Mutations in a minibinder designed against a Paenibacillus glycosyl transferase family 28 protein

The target was a glycosyl transferase family 28 C-terminal domain-containing protein from Paenibacillus. Its site comprised the largely hydrophobic face of a C-terminal helix, the start of another helix and several loops.

Target sequence: MIFVTVGSQRFPFPRLFQMVDQLIRDRVITGKVIAQVGYTDYQSDNMDIHQFLQESEMKECIRNSDIIVTHAGIGTITQCLESGKKIIVVPRKRELGEHVDNHQIEIANVFRDKKLITVANSQQEIQTIIEHMDSIHLQNYVRPESELVLALKQYVDQL

Starting minibinder, 64 residues: GRRKRREINRLLEEFTRLDHEVWDIAWQLRDENADDGDYYIRAAERFLEAKAIEFLAKVKAILA

Computed backbone of the complex, before any changes:
């Protein structure tokens, strides 16, 4: 199963669903696809479309997925990585009206440089990643402790 | 002693869980409200700093 999600972001992201939908039509993506579209006005007979999911439903979709395709929201990325899932991140672009700035591109680059995620900017890049997913090596995600928690742990250790 | 150490460690574990929960909420709000910039990140920092001061006061009281 593939889960496609944009979380609760207010800005529409139709480009993501258009790319995935075309990959289904091209038979690059087979099997069940669930899409959480949020504020995006998108309909497809190829995907099981939901606007918003309750937290328990979101967790169930993530757990049941083989691959997750999503935007570059830090909350979304970390939730998926903490569940041990391989994700394809498509960052929103300001010039396409998908976000107020290009912060998502910066987020995607940081996680990609740490080898935690794959990043795609086009339908063809998503296809290439899907076709080679079994050979792509990604690091396991371990939630980093905040600097404050680390400082307090060090303080307690020295007591 | 050992009893004081266990109580301090319990408080540290409690703070660590709070830190995780606050950061999860803050990043979700940042994602949802990108046009507010880093407002929620800074709010989380201020909140957790205040909670850390409370933690340190509790530890000081236990050790007194």
């Amino acid at each position: 199963m593939i889960f496609v999600t944009v979380g609760s972001q207010r800005f529409p992201f139709p480009r993501l669903f258009q790319m995935v939908d075309q990959l289904i039509r091209d038979r690059v993506i087979t099997g069940k696809v669930i899409a959480q579209v949020g504020y995006t006005d998108y309909q497809s007979d190829n995907m099981d479309i939901h606007q918003f999911l309750q937290e328990s439903e979101m967790k169930e979709c993530i757990r049941n997925s083989d691959i997750i395709v999503t935007h570059a929201g830090i909350g979304t990325i970390t939730q998926c990585l903490e569940s041990g899932k391989k994700i394809i991140v498509v960052p929103r672009k300001r010039e396409l009206g998908e976000h107020v700035d290009n912060h998502q591109i910066e987020i995607a680059n940081v996680f990609r440089d740490k080898k935690l995620i794959t990043v795609a900017n086009s339908q063809q890049e998503i296809q290439t990643i899907i076709e080679h997913m079994d050979s792509i090596h990604l690091q396991n995600y371990v939630r980093p402790e905040s600097e404050l928690v680390l400082a307090l742990k060090q303080y307690v250790d020295q007591l | 002693g050992r009893r004081k150490r266990r109580e301090i460690n319990r408080l540290l574990e409690e703070f660590t869980r709070l830190d995780h929960e606050v950061w999860d909420i803050a990043w979700q709000l940042r994602d949802e409200n990108a046009d507010d910039g880093d407002y929620y990140i800074r709010a989380a920092e201020r909140f957790l700093e205040a909670k850390a001061i409370e933690f340190l006061a509790k530890v000081k009281a236990i050790l007194a």

None of these binders was made or assayed, so all structures and outcomes are predictions. Mutations were made in the binder, each round starting from the incumbent, the best design so far.

1. H20R replaced a histidine in the binder's first helix that lay against target Arg143 and hydrogen-bonded to it through the backbone. The ranking hardly moved, and the starting design stayed. Arg20 still touched Arg143 but lost the bond and brought like charges together, apparently at little net cost.

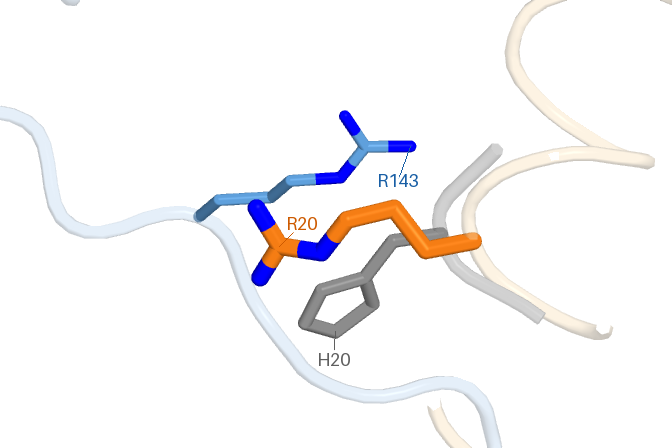
H20R beside target Arg143, with the old side chain gray, the new one orange and the target blue. Only one of the repeated predictions is pictured each time, with dashes for its possible hydrogen bonds; a bond that most other predictions lack is treated as absent in the text.

2. D24T and R30E changed the first helix, where Asp24 formed a salt bridge with target Arg143 and Arg30 grazed target His103. The pair ranked better and was carried forward. Thr24 hydrogen-bonded to Arg143, while Glu30 remained peripheral. Binder His20 gained a hydrogen bond to Arg143, and binder Trp27 settled against target Thr78 and Arg143. This closer fit may have helped, but neither mutation was tested alone.

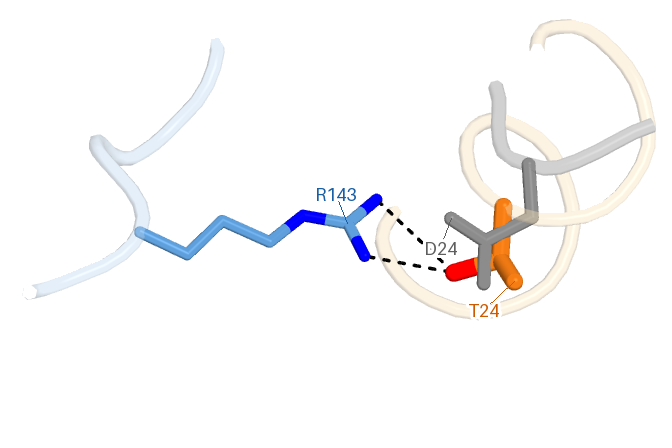
D24T beside target Arg143.

3. Q28Y and F55W enlarged first-helix Gln28, which bonded to the backbone of target Gly75, and second-helix Phe55, which rested on target Leu152 and Val156. Together they were predicted to impair binding greatly. Both kept their partners, Tyr28 adding target Thr76 and Gln79 and Trp55 adding target Tyr155. However, binder Asp31 lost its bond to Thr76, and binder Ala34 left target His99, suggesting that the bulk shifted the binder.

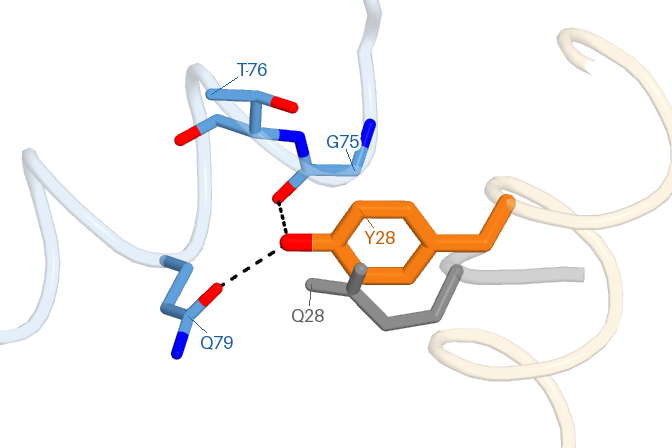
Q28Y with target Gly75, Thr76 and Gln79.

4. E49L and F55Q altered the second helix at Glu49, which only brushed target Leu148, and at Phe55, on target Leu152 and Val156. The variant ranked worse. Leu49 remained marginal, and Gln55 made no lasting contact, pointing to lost hydrophobic packing.

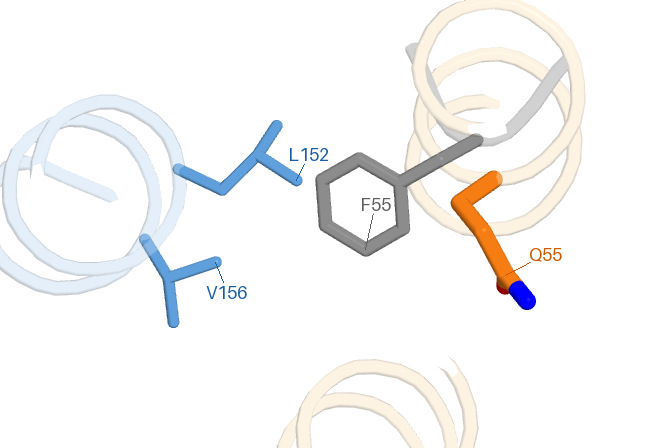
F55Q with target Leu152 and Val156.

5. F55Q alone removed the same ring from target Leu152 and Val156. It too ranked worse, so the decline did not require E49L. Gln55 again found no stable partner, and binder Ile8 parted from target Leu159. A polar amide probably suited this nonpolar surface poorly.

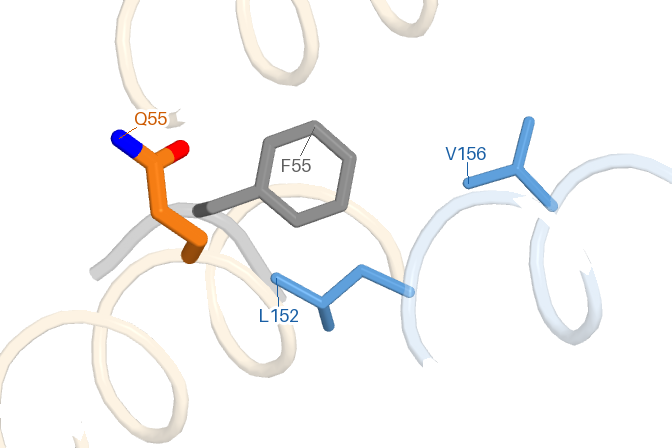
F55Q beside target Leu152 and Val156.

6. E32D shortened a glutamate at the end of the first helix that lay against target Ser8. It was predicted to improve binding and joined the incumbent. Asp32 retained both the charge and the Ser8 contact, leaving the gain unexplained.

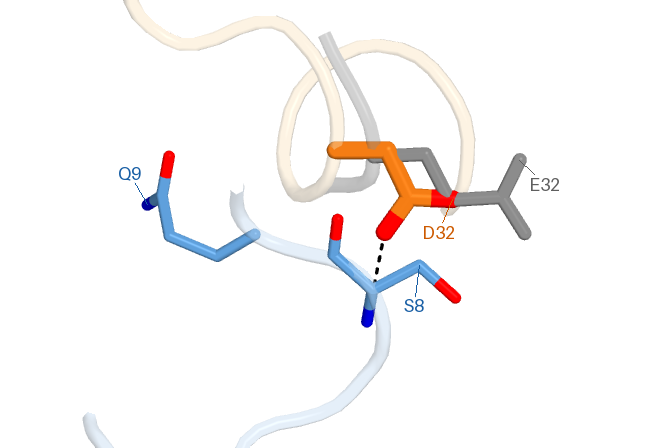
E32D with target Ser8 and Gln9.

7. A52W replaced a second-helix alanine that sat against target Leu148. By the model, the variant was far less likely to bind. It could not be placed reliably on the target, perhaps because an indole did not fit where a methyl group had.

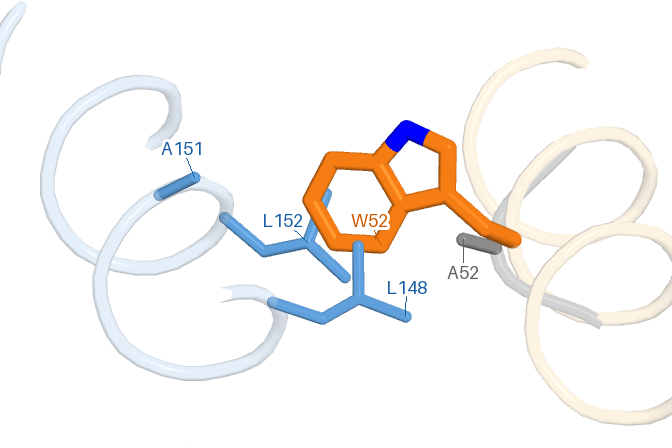
A52W overlaid on the incumbent's pose, with target Leu148, Ala151 and Leu152.

8. L12W enlarged a first-helix leucine that touched target Leu152, Lys153 and Val156. It ranked about level and was not kept. Trp12 additionally reached target Val149, but binder Ile8, Phe15 and Phe55 lost some packing along that target helix, possibly cancelling any benefit.

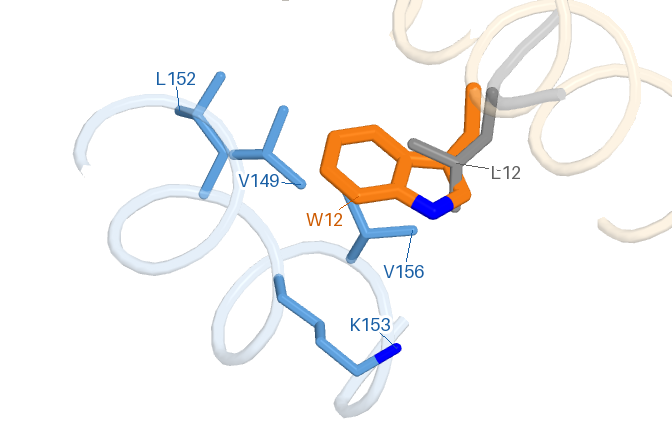
L12W with target Val149, Leu152, Lys153 and Val156.

9. D31P was paired with N33I in the adjoining loop. First-helix Asp31 touched target Gly73 and hydrogen-bonded to Gln9 and the backbone of Ile74, Gly75 and Thr76; binder Asn33 had no regular partner. The pair ranked far worse. Pro31 met target Gln9 and His99 but lost the bonds to Ile74 through Thr76, and Ile33 only skimmed target Arg10. Aspartate had probably capped the start of that target helix, accepting hydrogen bonds as a proline side chain cannot.

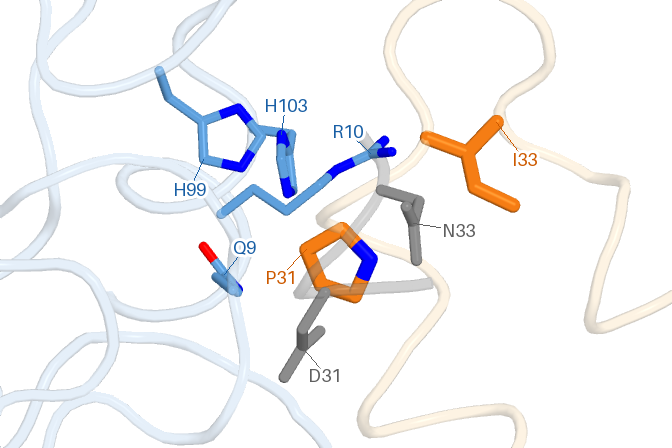
D31P and N33I with target Gln9, Arg10, His99 and His103, the old binder overlaid on the new pose.

10. D19I replaced a first-helix aspartate that hydrogen-bonded to target Ser146 and touched Val149. Binding was predicted to be severely impaired. No dependable bound arrangement emerged, plausibly because isoleucine's side chain could not bond to the serine.

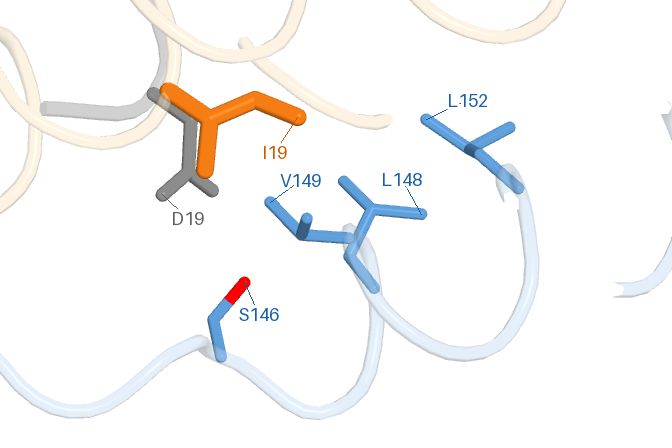
D19I with target Ser146, Leu148, Val149 and Leu152.

11. F55M exchanged the ring on target Leu152 and Val156 for a flexible nonpolar chain. Predicted binding was essentially unchanged, and Phe55 stayed. Met55 held only Leu152, but the contrast with glutamine suggested that hydrophobicity mattered more than aromaticity.

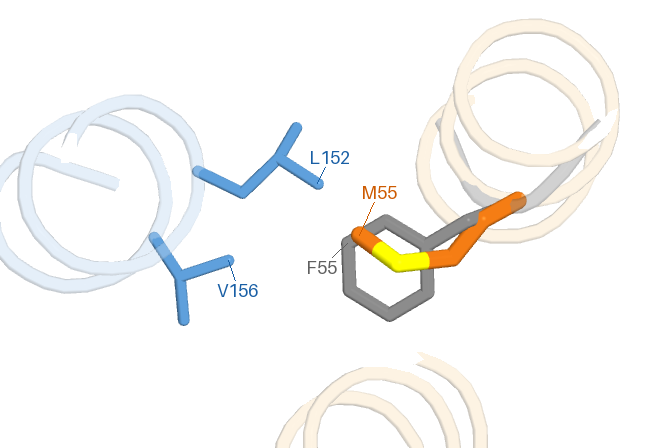
F55M with target Leu152 and Val156.

12. W27L reduced a first-helix tryptophan spanning target Ile74, Thr78 and Arg143. The variant roughly tied with the incumbent and was set aside. Leu27 retained only Ile74, while binder His20 gained a hydrogen bond to target Glu82. Either that bond compensated or the indole's wider reach had added little.

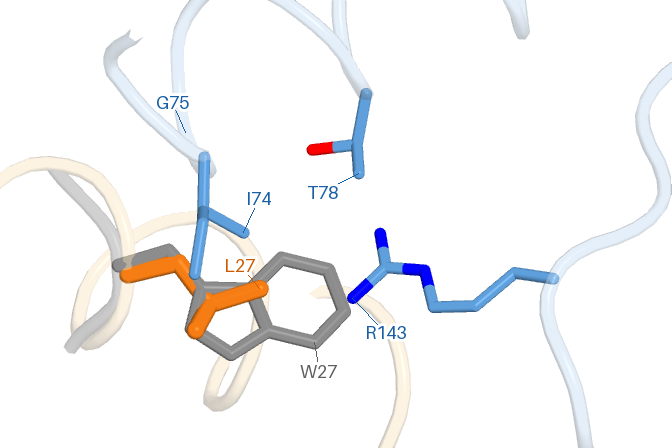
W27L with target Ile74, Gly75, Thr78 and Arg143.

13. L12Q and L56D replaced a leucine in each helix, Leu12 on target Leu152, Lys153 and Val156, and Leu56 on target Leu152 and Tyr155. The model rated the variant much less likely to bind. Its position on the target was uncertain. Burying an amide and a charge was probably costly, although their effects were not separated.

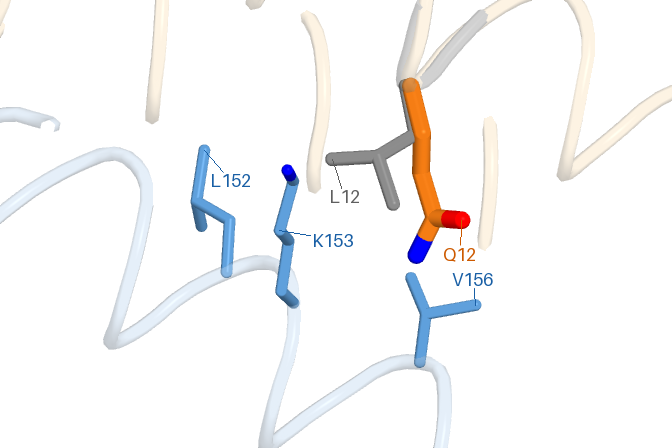
L12Q overlaid on the incumbent's pose, with target Leu152, Lys153 and Val156.

14. T16Y changed a first-helix threonine in contact with target Val149. The ranking was similar, so the incumbent stood. Tyr16 kept Val149 and reached target Glu145, suggesting room for a ring but little reward.

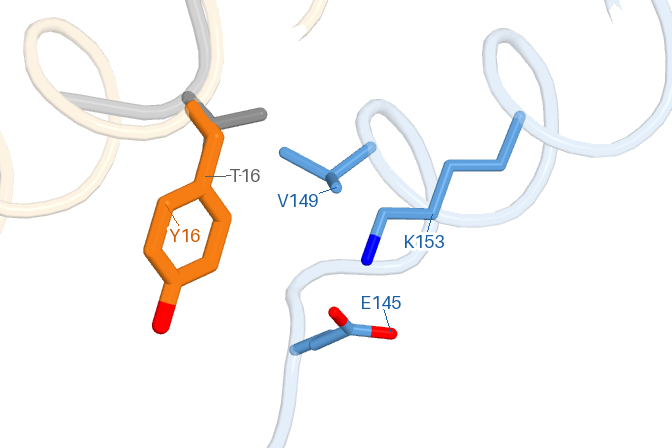
T16Y with target Glu145, Val149 and Lys153.

15. D31F replaced only the aspartate bonded to target Gln9 and the backbone of Ile74 through Thr76. It ranked far worse, and no trustworthy complex was obtained. Like proline, phenylalanine lacked the carboxylate, supporting the capping interpretation, though its bulk may also have interfered.

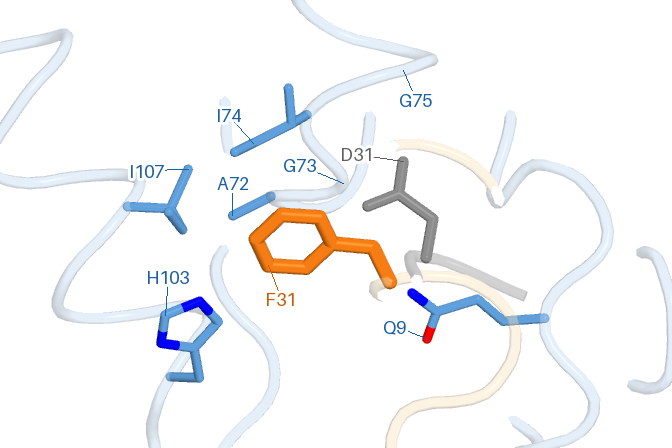
D31F with target residues including Gln9, Gly73, Ile74 and Gly75.

16. A34P altered a loop alanine that leaned on target His99. The mutation was predicted to improve binding greatly and was adopted. Pro34 nestled among target Gln9, Phe11, His99 and Val100. Binder Gln28 regained its bond to target Gly75, and binder Asp35 its salt bridge with target Arg10. The ring likely filled a recess while stiffening the loop.

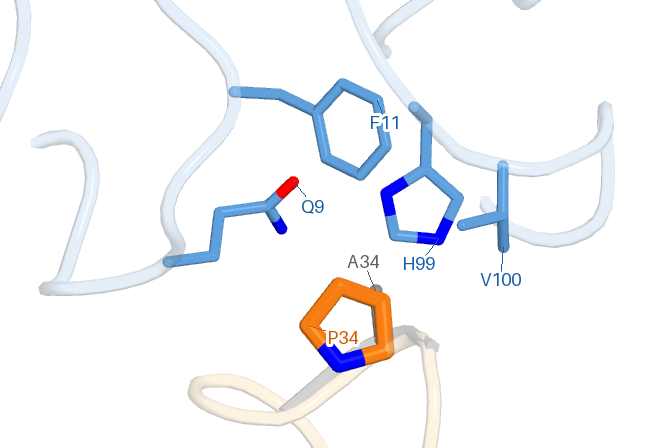
A34P with target Gln9, Phe11, His99 and Val100.

17. T24Y and A52L enlarged Thr24, hydrogen-bonded to target Arg143, and Ala52, against target Leu148. This combination ranked far worse. Tyr24 lost the bond and only grazed the target. Binder Leu52 reached target Leu152, but binder Leu56 lost that contact and Pro34 left target Val100. Crowding at position 52 would agree with round 7, although either mutation could have been responsible.

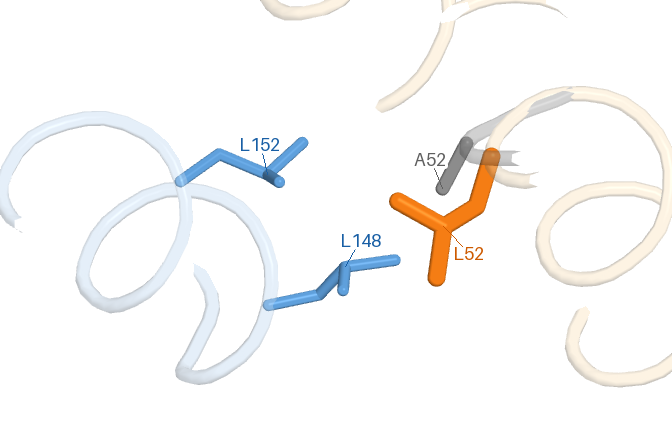
A52L with target Leu148 and Leu152.

18. Q28I and F55P replaced Gln28, bonded to the backbone of target Gly75, and Phe55, on target Leu152 and Val156. By the model, binding became far less likely, and no convincing placement was found. Proline may have disrupted the second helix, and isoleucine lacked a hydrogen-bonding side chain, but neither effect was isolated.

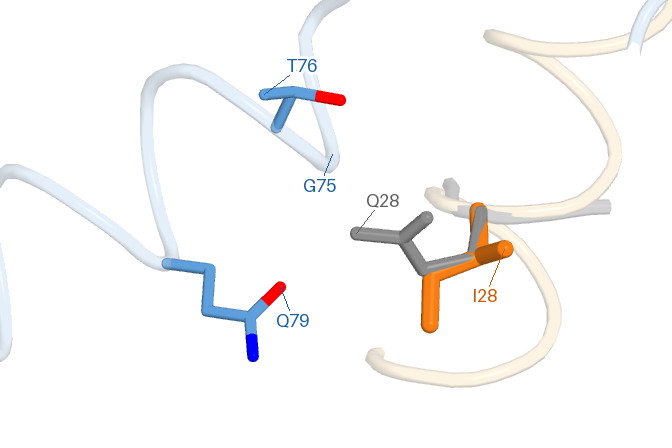
Q28I overlaid on the incumbent's pose, with target Gly75, Thr76 and Gln79.

The best design came from round 16 and carried D24T, R30E, E32D and A34P. It ranked far better than the start, with a confidently predicted interface.

Final sequence: GRRKRREINRLLEEFTRLDHEVWTIAWQLEDDNPDDGDYYIRAAERFLEAKAIEFLAKVKAILA

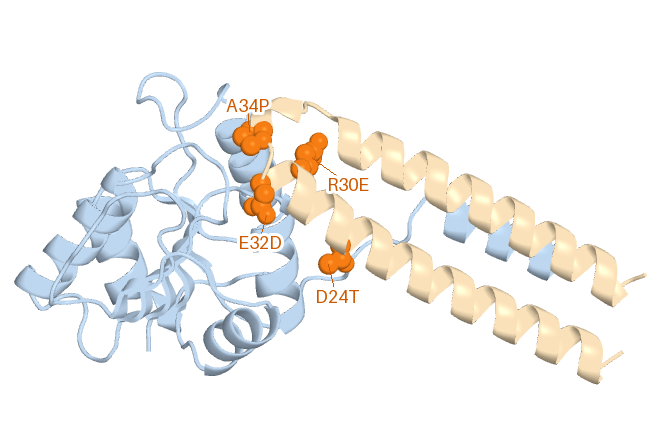
The final complex, with the target pale blue, the binder pale orange and the mutated side chains as orange spheres.

Against the target's C-terminal helix, the predictions favored a nonpolar binder face, formed by Ile8, Leu12, Phe15, Ala52, Phe55, Leu56 and Leu63. Position 52 appeared to need a small side chain, whereas 55 accepted phenylalanine or methionine. Beside this face, they favored hydrogen-bonding side chains: Asp19 for target Ser146, Asp31 for the target backbone at Ile74 through Thr76 and, less certainly, Thr24 (introduced with Glu30) for target Arg143 and Gln28 for target Gly75. At the target's loops, they preferred aspartate at binder position 32 and especially proline at 34. Larger side chains at 12, 16 and 27 brought no clear predicted advantage. The changes to avoid, by the model, were bulk at 52, polar groups on the nonpolar face and hydrophobic replacements for Asp19 or Asp31.